# Substitutions in a minibinder against orotate phosphoribosyltransferase

Target, orotate phosphoribosyltransferase: MNTEDVLAVFREAGAILEGHFILTSGLRSPVFLQKARVFMHADKTEKLCKALAEKIQAADLGPIDYVVGPAIGGLIPSYETSRHLRVPSVWVERENGVFRLRRFDVPKGARVVIVEDIVTTGLSIRETIDCMKDLGIEVVAAACIVDRSAGKADVGTKLIALAEYEVPAYPADKLPPELAAIPAVKPGSRNI

Starting binder, a 64-residue minibinder: RRRRDRPMTLEELAEYLEDVGGTDLRGLTVEELRILARALGPVPDVETTPPRELARLIRAAVAQ

The two are predicted to dock like this:
Amino acid sequence: MNTEDVLAVFREAGAILEGHFILTSGLRSPVFLQKARVFMHADKTEKLCKALAEKIQAADLGPIDYVVGPAIGGLIPSYETSRHLRVPSVWVERENGVFRLRRFDVPKGARVVIVEDIVTTGLSIRETIDCMKDLGIEVVAAACIVDRSAGKADVGTKLIALAEYEVPAYPADKLPPELAAIPAVKPGSRNI
Amino acid sequence: RRRRDRPMTLEELAEYLEDVGGTDLRGLTVEELRILARALGPVPDVETTPPRELARLIRAAVAQ
């Protein structure tokens, strides 16, 4: 499964919106990935996460004890990927901005793969790695369905991406002319 | 438990805010609030504006 195949699945789900989007930070983008529209479909999720699991296995990482998903976006992809790896999945969630492994007792020295839906800057994966490090858990790799940085993000470990799809973001005062010509909208206003 | 050694970039702030629900600013440092406030529109005296006022201005700009 290549990048074009993954993007076809996203388009089929209506998850790729094109226009002029105002992100919560004030940054502007010509594309918005509505990834929840993909993962609401079990058949699409199975297809993508089976392919990701195969890519993880092909990386020859040694034993994997758990898959770790950062909530909320990573919950479904990490669970489904773990099903194909035949290992348990757990998740981290933010409390006052800091990721915690609140609901699970994962042994020190466990070897884990972090699975995310979309990588943008690598921030969430880096902060998940920090959480795992504090607990004595070994992160052997990270994985994602779509890397929006086209391999430029530093996630703090090896990144296994099923697809690479660069999605630019611009300051409001530095828009490309093509983007500036399109009326800006907030993507969340339609999907309450 | 650990905080970052330096402020998030504006791109990292965008990712963070998408994750925490857009207006949950509790995890941000004062400098991160300043970075975000500048990006959302000119704020007079950003360096002297109290953090609570920066947060209020950011939420107002996001809410439209």

The site spanned the target's T24 to L27 segment, the loop and helix from T120 to E127, the region around R94, and K186. Helix 1 of the binder supplied most of the starting contacts, while helix 2 lay against target S25 and the end of helix 3 reached target T24 and K186.

All structures and binding outcomes here were computed, not measured. Each step altered the current lead, initially the starting binder, and was compared with it.

## Step 1: E15T

The binder was altered by E15T, and its predicted grip on the target was greatly loosened. In helix 1, E15 had hydrogen-bonded to the backbone and side chains of target T121 and S124, despite the like charge of target E116 nearby. The variant had no reliable pose. Threonine, shorter and uncharged, probably could not replace the carboxylate in that network. The starting binder stayed the lead.

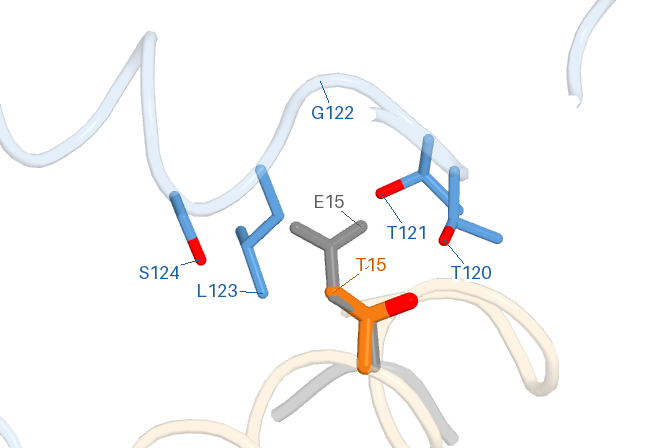
E15T laid onto the earlier pose beside target T120 to S124, with the old side chain gray, the new one orange and target residues blue. In every panel, a dashed line is a polar contact in that particular model; the text counts only contacts that most of the models share.

## Step 2: R1K, R3E and E12V

The complex bearing R1K, R3E and E12V was predicted to be far looser than with the current lead, and the set was dropped. In the binder's opening loop, R1 had only grazed the target, while R3 had hydrogen-bonded to the backbone of target N96. E12, in helix 1, had packed against target T121 and L123 and formed a salt bridge with R126. No dependable pose emerged. Valine cannot form that bridge, making it a plausible but unisolated cause.

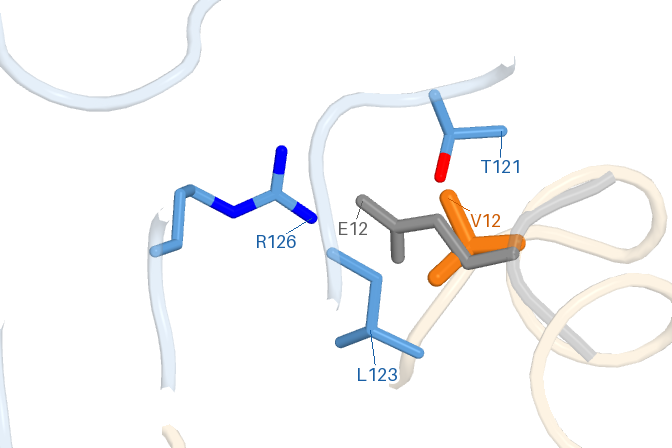
E12V with target T121, L123 and R126.

## Step 3: R1Q

R1Q was binding-neutral in the model. Binder R1 had brushed target V98, R100 and D134, and glutamine brushed only V98. So marginal a position apparently had little need for a positive charge. The lead was unchanged.

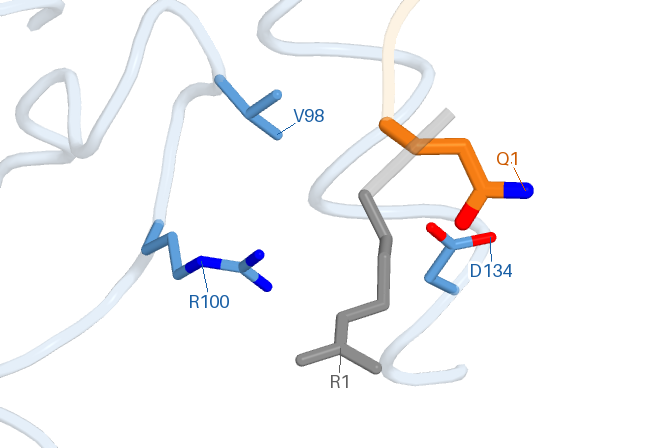
R1Q with target V98, R100 and D134.

## Step 4: E11N and L13W

E11N with L13W sharply weakened predicted binding. Both sat in helix 1, where E11 had lightly touched target L27 and T121 and L13 had no lasting target contact. The variant could not be placed with confidence, and those sparse contacts did not explain why. Bulky tryptophan might have disturbed the binder's own packing, or asparagine its helix. Neither was kept.

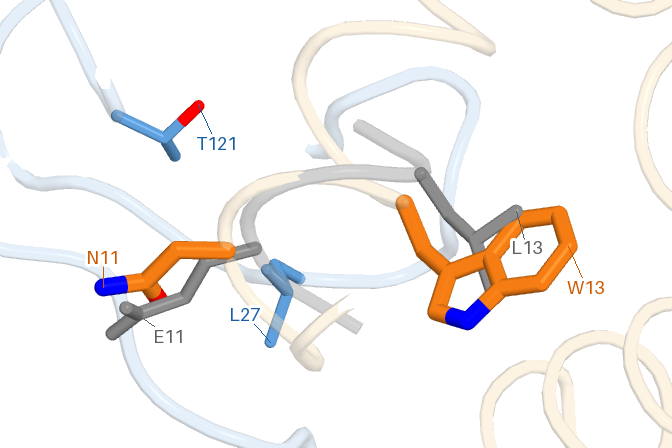
E11N and L13W laid onto the earlier pose, with target L27 and T121.

## Step 5: A39V

As I read the prediction, A39V made no real difference to binding. In helix 2, alanine had grazed target S25, and valine grazed S25 and G26. Elsewhere, binder R4 lost its salt bridge to target E127, and binder L36 its packing against target S25. The extra nonpolar bulk seemed to find little to cover, and it was not retained.

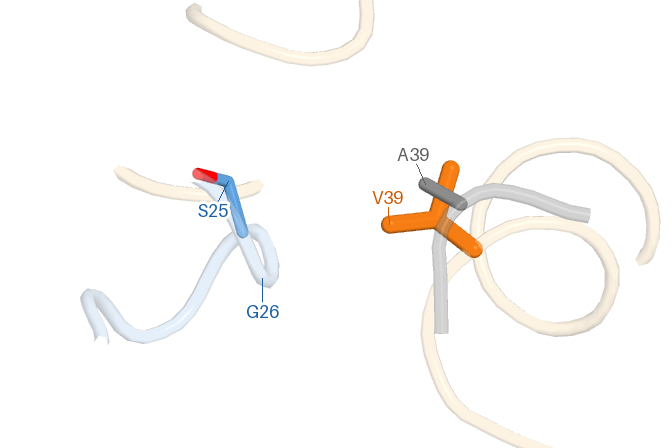
A39V with target S25 and G26.

## Step 6: A39S and V62I

The binder received A39S and V62I, and its modelled hold on the target tightened. Serine's hydroxyl turned a glancing contact into a hydrogen bond with the backbone of target S25. In helix 3, isoleucine preserved valine's packing against target T24 and its backbone hydrogen bond to K186. The new bond offered a reasonable explanation, though the larger isoleucine might also have helped. This variant became the current lead.

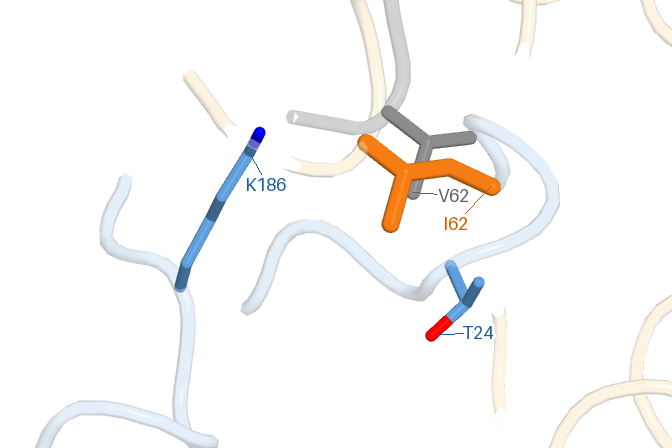
V62I with target T24 and K186.

## Step 7: A61D

With A61D, the complex was expected to be looser than with the current lead. This helix 3 position kept its backbone hydrogen bond to target K186, but aspartate gained no salt bridge with that lysine, and binder L40 stopped packing against target S25. An unpaired charge may have shifted the fit. Alanine was retained.

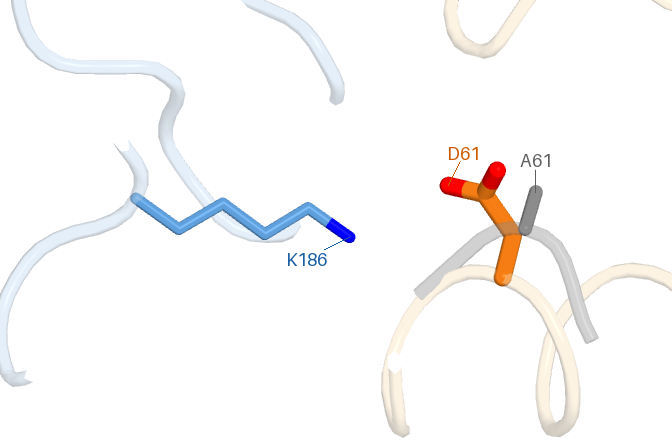
A61D with target K186.

## Step 8: L13V and R52E

L13V with R52E was a predicted gain for binding. Neither position, in helices 1 and 3 respectively, held a steady contact with the target before or after, so the contacts left the result unexplained. A change in internal packing or overall charge was possible. Both substitutions entered the lead.

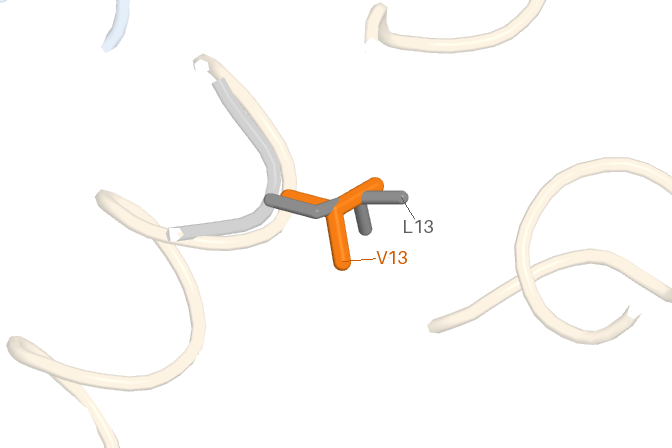
L13V, with no target residue near enough to be drawn.

## Step 9: E18Q

E18Q had essentially no effect on computed binding. In helix 1, E18 had formed a salt bridge with target K35, whereas neutral glutamine made no persistent contact. That bridge evidently added little, perhaps because water competed for both charges. The lead kept E18.

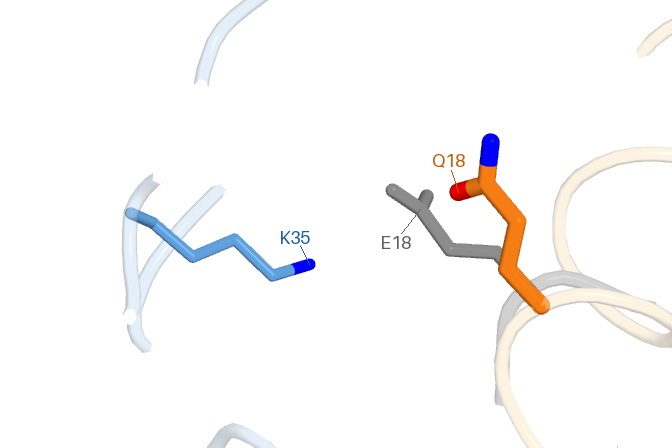
E18Q with target K35.

## Step 10: R3E

To my eye, R3E left predicted binding about where it was. In this lead, binder R3 only skimmed target D130, and glutamate had no steady partner. Binder E11 and A14 gained packing against target L27 and T24 respectively, while binder I62 lost its packing against T24. This tolerance, along with that of R1Q, pointed toward E12V in step 2, although the background differed. R3E was not carried forward.

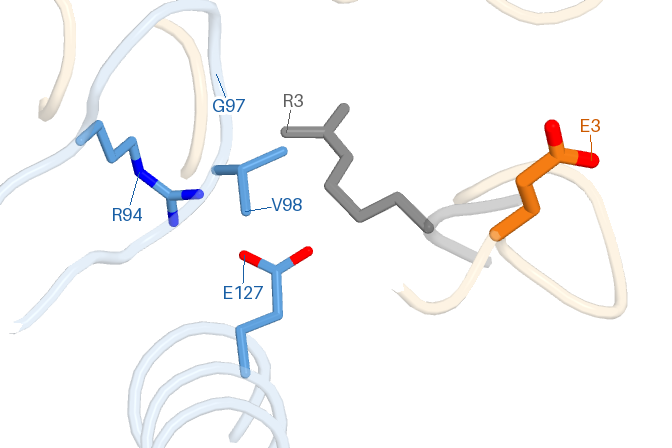
R3E with target R94, G97, V98 and E127.

## Step 11: R6E and E15P

R6E and E15P were introduced, and the binder's predicted grip slackened drastically. No credible pose remained. R6, in the opening loop, had sat near the like charge of target R126, so glutamate there might have relieved a repulsion. Proline, however, removed the carboxylate that bonded to target T121 and S124, and it tends to break helices. Step 1 made E15P the likelier cause. The pair was discarded.

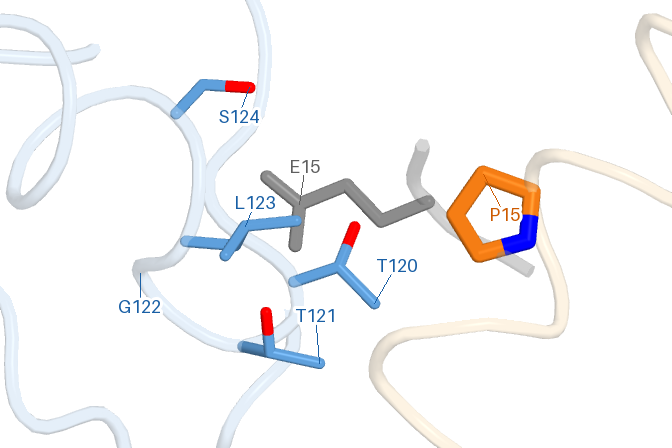
E15P laid onto the earlier pose beside target T120 to S124.

## Step 12: D19N and A63F

The complex carrying D19N and A63F was modelled as much looser than with the current lead. In helix 1, D19 had formed a salt bridge with target R94, but asparagine merely brushed R94 and S124. In helix 3, phenylalanine lost alanine's faint contact with target K186. Binder R4 also lost its bridge to target E127, and binder L10 and Y16 their packing against target S25 and G97 respectively. Removing the charge facing R94 plausibly unsettled helix 1, though A63F could have contributed. Neither was adopted.

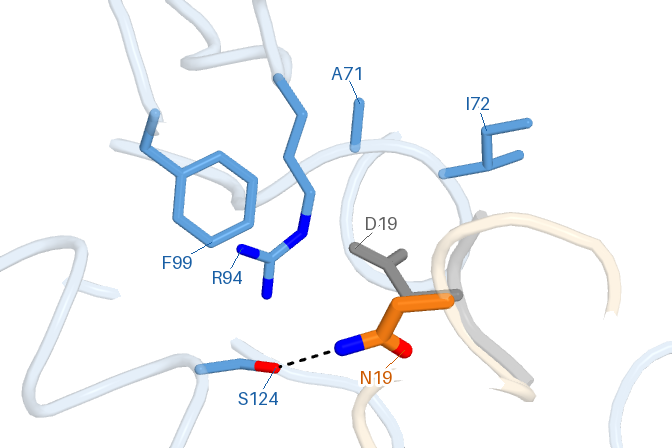
D19N with target A71, I72, R94, F99 and S124.

## Step 13: I62Y

I62Y was a large gain for predicted binding. Tyrosine kept isoleucine's packing against target T24 and its backbone bond to K186, and added a hydrogen bond to the backbone of T24. Helix 1 also engaged further: E11 packed against target L27, A14 packed against target T24, and E18 hydrogen-bonded to T24. A ring tipped with a hydroxyl seemed well suited to a loop offering both a packing surface and a polar backbone. This became the current lead.

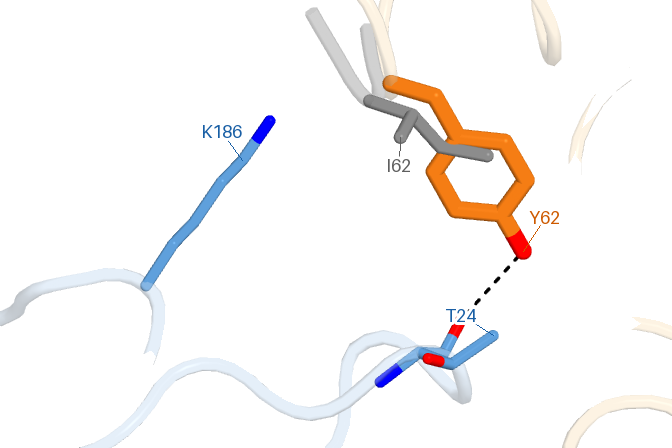
I62Y with target T24 and K186.

## Step 14: R3T, Y62S and Q64S

R3T, Y62S and Q64S together weakened computed binding. Threonine lost the salt bridge that binder R3 made with target D134 in this lead. S62 kept the backbone bond to target K186 but lost both packing and hydrogen bonding to T24, presumably for lack of reach. At the binder's tip, S64 only grazed target K186, where Q64 had made a backbone hydrogen bond. Binder E15 was no longer close to target E116. Step 13 suggested that losing tyrosine mattered, but the effects were not separated. The lead stood.

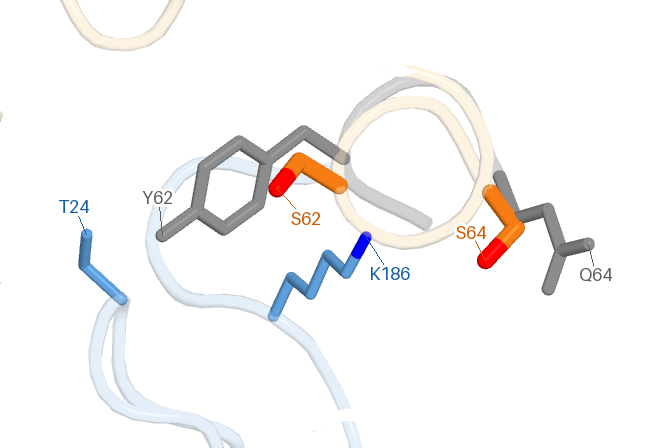
Y62S and Q64S with target T24 and K186.

## Step 15: G22R, P42V and V43A

On my reading, G22R, P42V and V43A together were a predicted gain for binding. In the loop after helix 1, glycine had made no steady contact, whereas arginine packed against target T24, as its long side chain allows. Positions 42 and 43, in the loop after helix 2, had no stable target contact in either form. R22 was the visible change, though indirect effects from the others remained possible. All were kept.

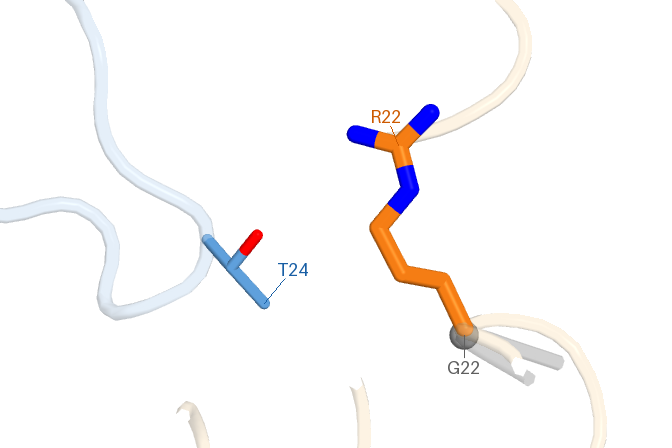
G22R with target T24.

## The final design

The lead from step 15 was the best overall, predicted to bind far better than the start and with a confidently modelled interface. It carried L13V, G22R, A39S, P42V, V43A, R52E and V62Y, the last by way of isoleucine.

Final binder: RRRRDRPMTLEEVAEYLEDVGRTDLRGLTVEELRILARSLGVAPDVETTPPEELARLIRAAYAQ

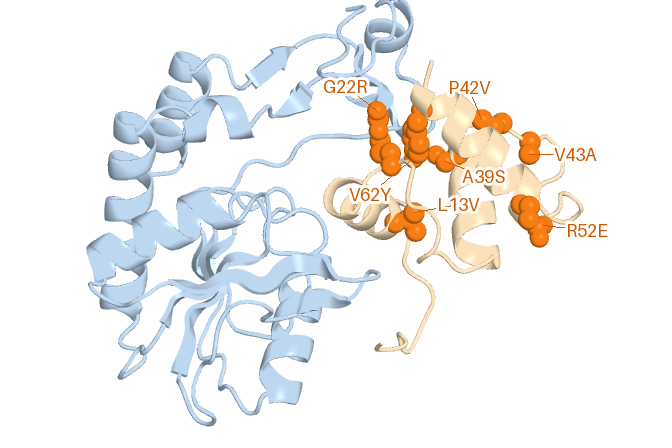
The whole final complex, with the target pale blue, the binder pale orange and side chains that differ from the start as orange spheres.

## What this target wants from a binder

The predictions favored an intact helix 1 with acidic side chains. The clearest case was binder E15, hydrogen-bonded to target T121 and S124. Binder E12 facing target R126 and binder D19 facing target R94 also looked important, though each was changed only alongside other positions. Binder M8, L10 and Y16, never varied, supplied packing against target L123, L27 and R94 respectively.

At the target's T24 and S25 loop, the predictions favored side chains that pack closely or hydrogen-bond to the backbone. Tyrosine at binder position 62 had the strongest support, while serine at 39 and arginine at 22 arrived in favorable combinations. The binder's C-terminal end held target K186 through backbone bonds.

Binder positions 1 and 3 tolerated the single substitutions tried. The predictions argued against replacing E15 or putting aspartate at 61 and, less certainly, against removing the charge at 12 or 19, placing a bulky residue at 13, or shrinking Y62.